# Side chain by side chain: a minibinder for gluconokinase

The starting design was an 86-residue helical minibinder, modelled against a bacterial gluconokinase with three of its helices touching the enzyme. The structures and the changes in binding described here all came from computation, and none was measured.

Target sequence: MGVAGSGKSAVGEALAARLGAVYVEGDRLHPPANIAKMSSGVPLTDADRWPWLATVGATLAGVTGTVIVGCSALKRSYRDRIRAEAEGPVTFVHLRGSRELIATRMSARAGHFMPLSLLDSQFAALEPPAPAENAITVDIDRPLSEIVALIAHHFAERAA

Starting binder: SKEIEVLFRDLLELLMLAVYDIQQGKLSKEEAIEILYRFYKFLRDKGEEMKEEAEYMKNFMRKVMDKELKDYDTEEAREIRKFLNQ

Modelled complex:
């Protein structure tokens, strides 16, 4: 989990490769109604998100091995919905970065200046997960390989 | 490429939130055009790499350019409108 530009897909895919797990892009789990709204230029509401978050949770429950789903999951209520549908343990990995770091990376990736204000709504919506939510937080101000190694080490410790 | 696909997803999420804020009156027209101008420049340069995702982004921009910003007339706004009408 994390804001747009935090590296959810890159970390998720590399972690899946590292663990021999399946990576699923959470944005591909939207129902046809949400796709229709987005294709017509209409923003999604929380009412639109609930069926999608249920599918995210069901995807976590439906795989007999380790599965990793990329999802922003910024609010605790979203994470609670995912957990309820998974019907088993879910670990949330919060990819944490400053507005400045993420804006700098987004500008470099886009090839155009992206102002810090663009991220304000995401950071305002972000409810950082508490330890009680079965969550870990990883700072992204480091190489991808180090981020993946830290997460993989966490799961190796729990398996032991 | 996978990197460009992820970039378009990230930018589309940010644009959708910005469009929602514009529709809610949370941004001045000047602030809104500044943001939309950056998305226009990105789409002008990279939109052909992910045509379907680029069209989604254009539809979000058209919605607010045709309604909340329809009478806001600057050089940047004219450039955006010209691009969106191609």
């Amino acid at each position: 989990m994390g804001v747009a530009g935090s590296g959810k897909s890159a970390v998720g895919e590399a972690l899946a490769a590292r663990l021999g797990a399946v990576y699923v892009e959470g944005d591909r789990l939207h129902p046809p109604a949400n796709i229709a709204k987005m294709s017509s230029g209409v923003p999604l509401t929380d009412a639109d998100r609930w069926p999608w978050l249920a599918t995210v949770g069901a995807t976590l429950a439906g795989v007999t091995g380790t599965v990793i789903v990329g999802c922003s999951a910024l609010k605790r209520s979203y994470r609670d919905r995912i957990r309820a549908e998974a019907e088993g343990p879910v670990t949330f990995v919060h990819l944490r970065g400053s507005r400045e770091l993420i804006a700098t990376r987004m500008s470099a990736r886009a090839g155009h200046f992206m102002p810090l204000s663009l991220l304000d709504s995401q950071f305002a919506a972000l409810e950082p997960p508490a330890p009680a939510e079965n969550a870990i937080t990883v700072d992204i101000d480091r190489p991808l390989s180090e981020i993946v190694a830290l997460i993989a080490h966490h799961f190796a410790e729990r398996a032991a | 490429s996978k990197e460009i696909e992820v970039l378009f997803r990230d930018l589309l999420e940010l644009l959708m939130l910005a469009v929602y804020d514009i529709q809610q009156g949370k941004l001045s027209k000047e602030e809104a055009i500044e943001i939309l101008y950056r998305f226009y420049k990105f789409l002008r340069d990279k939109g052909e790499e992910m045509k379907e995702e680029a069209e989604y982004m254009k539809n979000f921009m058209r919605k607010v350019m045709d309604k909340e910003l329809k009478d806001y007339d600057t050089e940047e706004a004219r450039e955006i409108r010209k691009f969106l009408n191609q």

Helix 1 supplied most of the interface. Toward its beginning, binder residues K2, E5, R9 and D10 formed salt bridges with the target's E13, R28, E25 and R109, respectively. Further along, binder L14 nestled among target A4, L118, L119 and Q122. Helix 2 lay beside the target's A110, H112, F113 and L118, while helix 3 met the target stretch from M38 to P43.

Each mutant carried one substitution and was compared with the current lead, the best design up to that point.

## E5R

Binder E5, on helix 1, formed a salt bridge with target R28, and the substitution to arginine reversed its charge. Predicted affinity was far lower than for the starting design.

The mutant could not be placed reliably on the target. Repulsion is the likely cause, since an attractive pair had been traded for two positive charges, with binder R9 already close to the same target arginine.

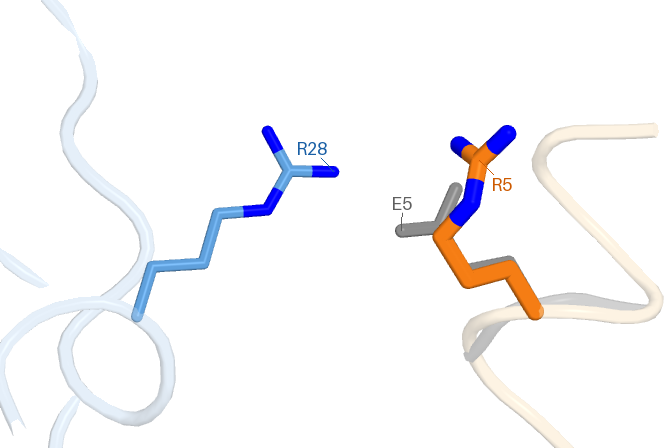
E5R near target R28, with the mutant laid onto the earlier pose, the old side chain in gray, the new one in orange and the target in blue. Each close-up shows one of several predicted models, with close polar atoms joined by dashes; a bond that most other predictions lack is treated as absent in the text.

## L14Y

In the middle of helix 1, L14 rested against target A4, L118, L119 and Q122. Replacing it with tyrosine made the modelled interaction weaker, and the starting design remained the current lead.

The binder adopted a different pose, in which Y14 hydrogen-bonded to target H30 and lay against that residue, I35 and M38. The longer, polar-tipped side chain probably did not fit the largely nonpolar spot that leucine had occupied.

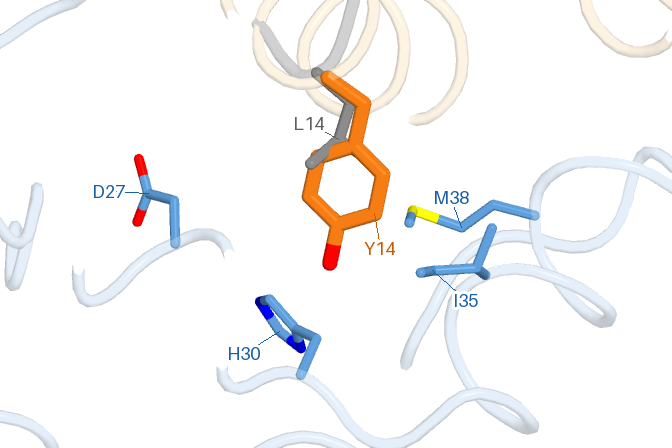
L14Y with target D27, H30, I35 and M38, with the old binder laid onto the new pose.

## N59T

N59, on helix 3, made a hydrogen bond to the backbone of target S39. Its replacement by threonine was predicted to destabilize the complex severely, so asparagine stayed.

No dependable pose emerged. Threonine is shorter and branches close to the backbone, so it may have been unable to make a hydrogen bond on which this version of the binder relied.

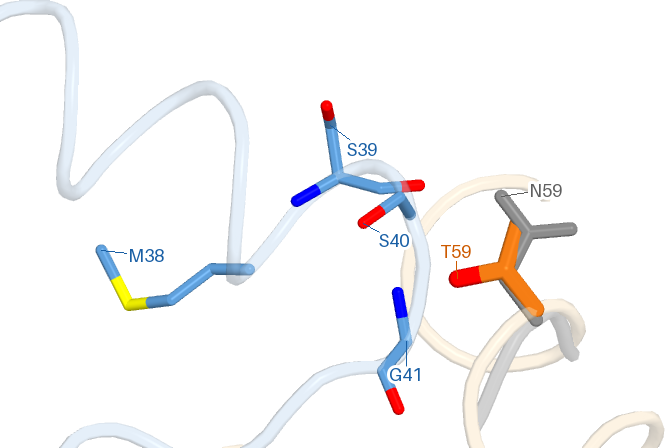
N59T beside target M38, S39, S40 and G41, with the mutant laid onto the earlier pose.

## V6R

Binder V6, a small nonpolar residue on helix 1, touched target S9. With arginine in its place, predicted affinity was higher, and this mutant became the current lead.

R6 lay along target S9 and A10 and formed a salt bridge with target E13. Salt bridges also appeared from binder E3 to target R109 and from binder R9 to target D27, while binder F42 replaced K41 in packing against target H112. The longer side chain plausibly helped by covering more of the target helix and bringing a polar tip within reach of its glutamate.

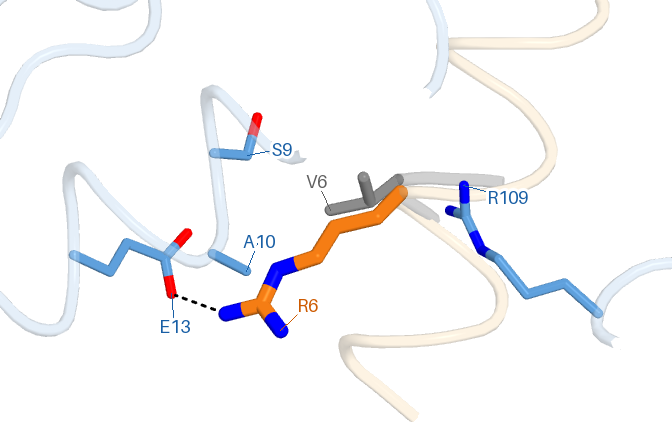
V6R with target S9, A10, E13 and R109.

## K46Y

K46, on helix 2, only grazed target A110. A tyrosine here was expected to hurt binding and was not carried forward.

Y46 made equally little contact with that alanine. Elsewhere, binder L11 lost its contact with target M114, and packing against target H112 passed from binder F42 back to K41. The ring may have disturbed its neighbours, but the contacts offer no clear explanation.

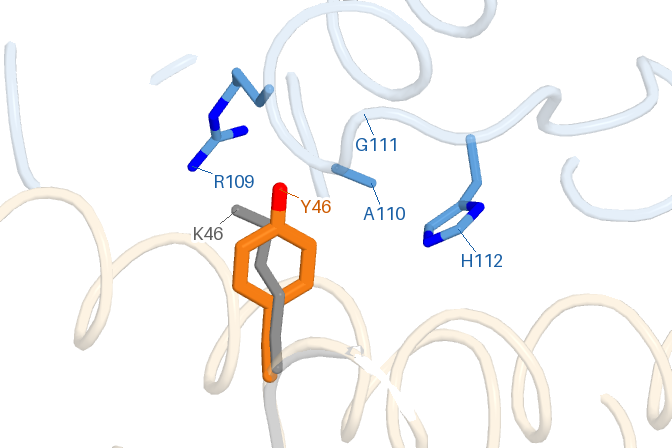
K46Y with target R109, A110, G111 and H112.

## L17A

On helix 1, L17 leaned on target Q122, and this mutant trimmed it to alanine. The modelled interaction grew stronger, so L17A joined V6R in the current lead.

A17 scarcely reached target S121 and Q122. Binder D10 also lost its packing against target A4, and binder D21 its hydrogen bond to target S121. These losses do not explain a gain. One possibility is that leucine was too bulky and greasy for this polar patch, and that removing it let the helix settle more comfortably.

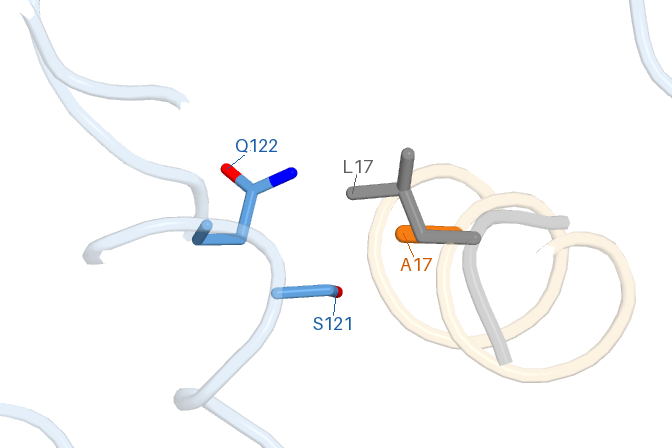
L17A with target S121 and Q122.

## N59T alongside V6R and L17A

Binder N59 still hydrogen-bonded to the backbone of target S39 when threonine was tried in this new background. Predicted affinity was essentially unchanged, and the current lead kept its asparagine.

T59 gave up the hydrogen bond and rested against target S40. With V6R and L17A present, the rest of the interface may have been secure enough to absorb a loss that the starting design could not. The predicted cost of a substitution can depend heavily on the sequence around it.

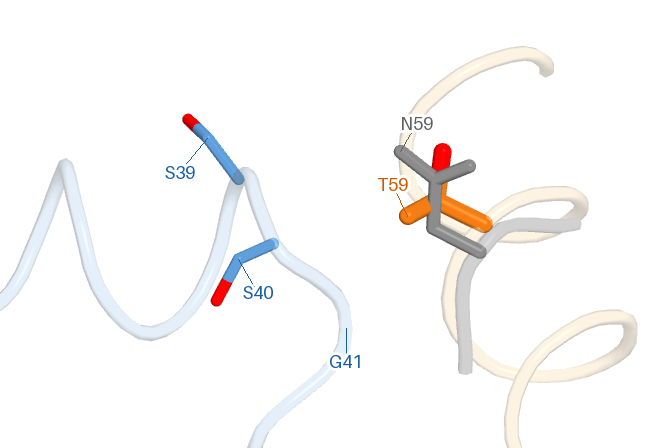
N59T with target S39, S40 and G41.

## K46I

Binder K46, at the fringe of the interface by target A110, was changed to isoleucine. This was expected neither to help nor to hurt, and lysine was retained.

I46 had no consistent contact with the target. The lysine's charge therefore seemed dispensable, which suggests that the earlier penalty at this position came from something particular to tyrosine.

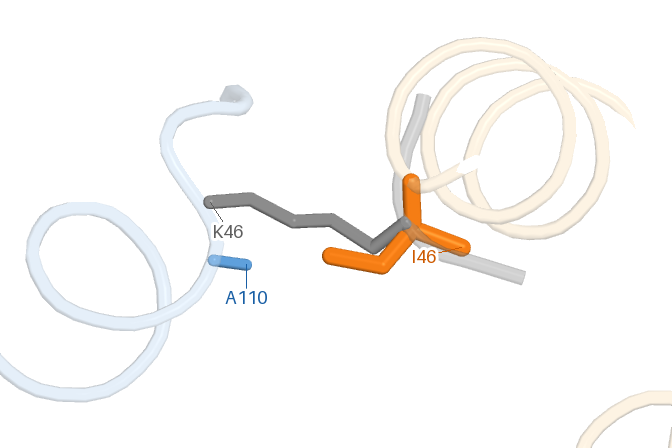
K46I with target A110.

## E13K

The binder's own E13, on helix 1, sat against target A4 and formed a salt bridge with target K8. Switching it to lysine was expected to reduce affinity sharply, and the mutant was set aside.

The binder moved to another pose, leaving K13 in only glancing contact with target A4, D27, S72 and Q122. In the earlier pose it would have faced target K8, so the lost salt bridge and the repulsion between lysines probably drove the shift.

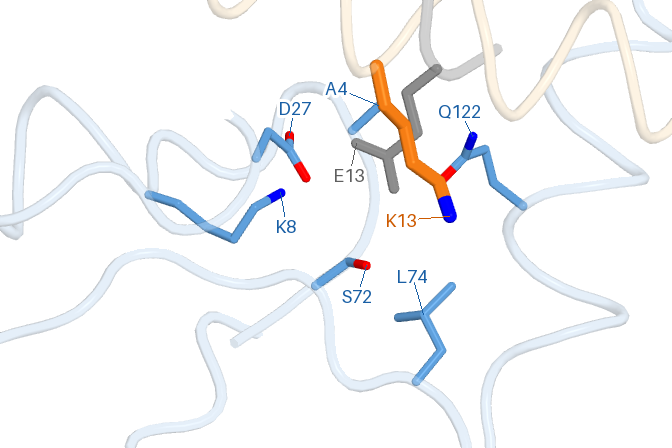
E13K with target A4, K8, D27, S72, L74 and Q122.

## R38F

Binder R38, on helix 2, lay against target F113. Phenylalanine at this position was predicted to stabilize the complex, and it entered the current lead together with V6R and L17A.

F38 kept the contact with target F113 and also reached A110, H112, M114, P115 and L118. Around it, binder L14, E34 and I35 gained contacts with target M114, P115 and L118, respectively, while binder L7, L11 and F42 lost theirs with target A110, M114 and H112. This target loop and its surroundings are largely nonpolar, so an aromatic ring probably suited them better than a charged group that is costly to bury.

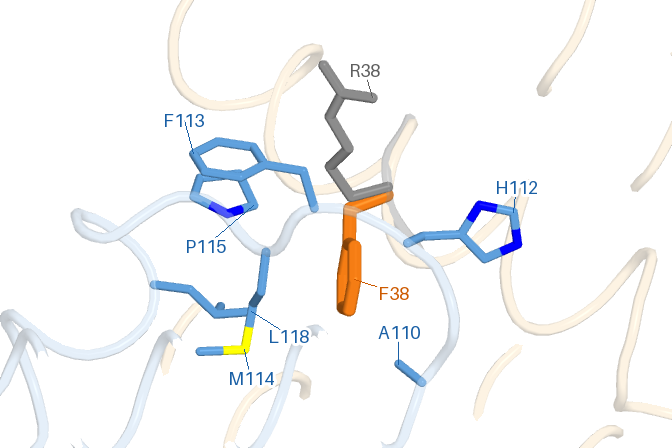
R38F with target A110, H112, F113, M114, P115 and L118.

## E3D

Near the start of helix 1, E3 formed a salt bridge with target R109. Aspartate kept the charge on a shorter side chain. The modelled interaction was about as strong as before, and the current lead stood.

D3 hardly reached the arginine. The bridge apparently added little, perhaps because binder D10 also paired with target R109 in the current lead.

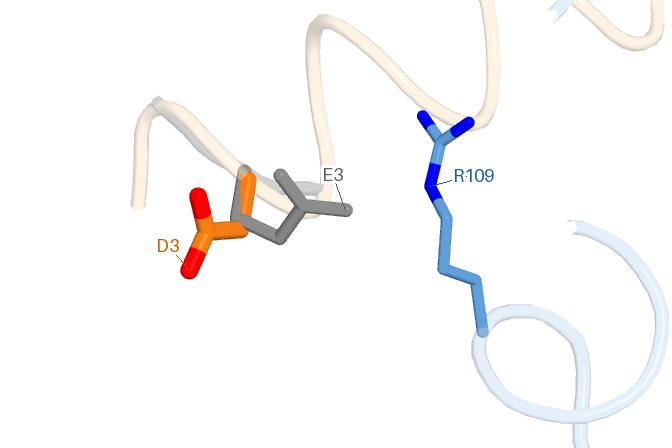
E3D with target R109.

## E3I

Changing binder E3 to isoleucine removed the charge that paired with target R109 altogether. Predicted affinity held level, and the substitution was not adopted.

I3 made no lasting contact with the target, and binder L14 lost its contact with target M114. The result fits the general observation that exposed salt bridges often contribute little, because water competes well for both partners.

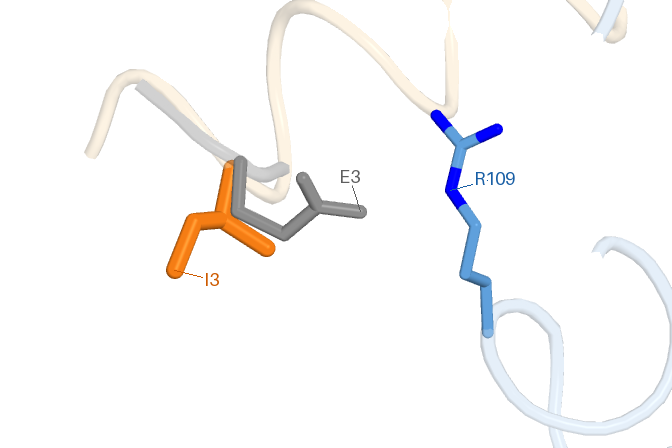
E3I with target R109.

## A17G

Binder A17, which only brushed target S121 and Q122, was reduced to glycine. No appreciable change in affinity was predicted, so alanine stayed.

G17 remained just within reach of target S121, while binder E13 gained packing and a hydrogen bond with target Q122. Glycine's tendency to loosen helices may have offset those contacts. Either small residue served, consistent with the idea that this position mainly needed to leave room.

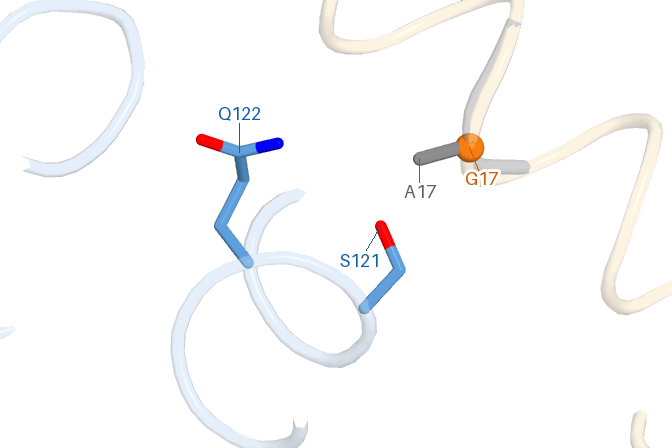
A17G with target S121 and Q122.

## R6H

Binder R6 ran along target S9 and A10 to a salt bridge with target E13. With histidine there, the complex was predicted to be about equally stable, and the current lead kept arginine.

H6 preserved the packing and made a hydrogen bond to target E13, against which binder K2 now packed as well. A full positive charge thus seemed unnecessary. What arginine and histidine shared, and valine lacked, was contact with target A10 and a polar link to the glutamate.

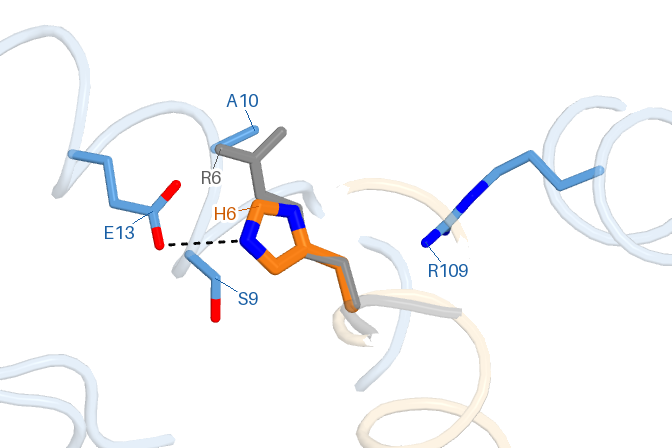
R6H with target S9, A10, E13 and R109.

## E3H

Binder E3, the salt-bridge partner of target R109, was replaced by histidine. The modelled interaction became neither stronger nor weaker, and glutamate remained.

H3 made only marginal contact with the arginine, and binder K2 gained packing against target E13. With acidic, nonpolar and aromatic side chains all faring alike, position 3 appeared to contribute little.

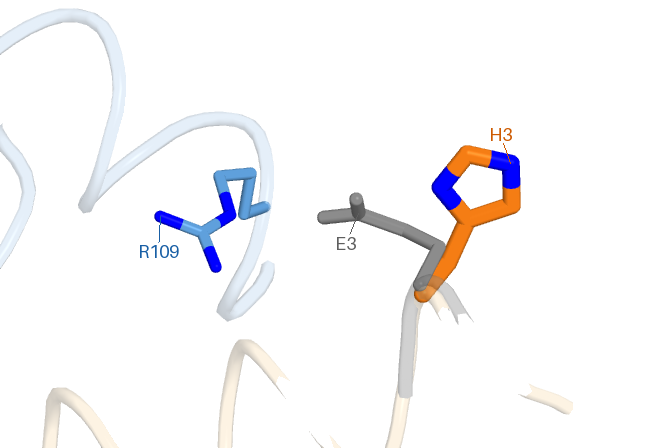
E3H with target R109.

## V6R, L17A and R38F together

The best design of the series carried V6R, L17A and R38F. Its predicted affinity was far higher than that of the starting design, and its interface was modelled with confidence.

Final binder: SKEIERLFRDLLELLMAAVYDIQQGKLSKEEAIEILYFFYKFLRDKGEEMKEEAEYMKNFMRKVMDKELKDYDTEEAREIRKFLNQ

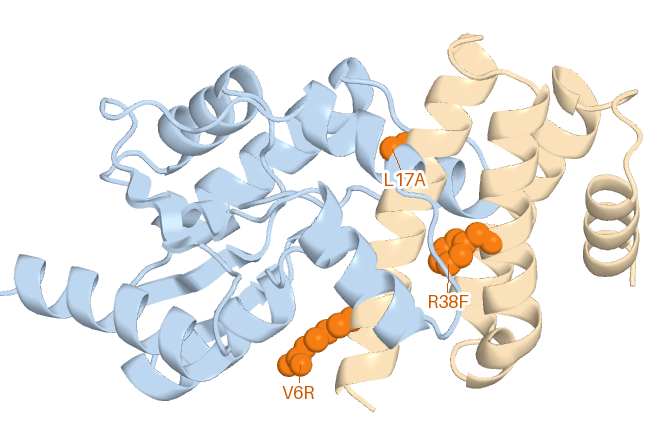
The whole final complex, with the target in pale blue, the binder in pale orange and the side chains changed by V6R, L17A and R38F as orange spheres.

## What this target wants from a binder

The predictions favor a helix 1 whose charges complement the target's. That means glutamate at binder position 13, facing target K8, and no switch to a positive charge at position 5, near target R28. Position 6 did best with arginine or histidine, which could cover target S9 and A10 and reach target E13. Leucine suited position 14, while position 17 favored a small residue beside target S121 and Q122.

On helix 2, the predictions favor phenylalanine over arginine at position 38, against the target loop from H112 to P115. On helix 3, asparagine at position 59 is the safer choice for its hydrogen bond to the backbone of target S39, since threonine was tolerated only in an improved background. Binder R9, D10 and F60 also sat firmly in the modelled interface, though no mutant tested them.

Binder position 3 accepted every replacement tried, and position 46 accepted isoleucine. The changes to avoid, going by predicted affinity, are charge reversals at binder positions 5 and 13, tyrosine at 14 or 46, and the bulk of leucine at 17.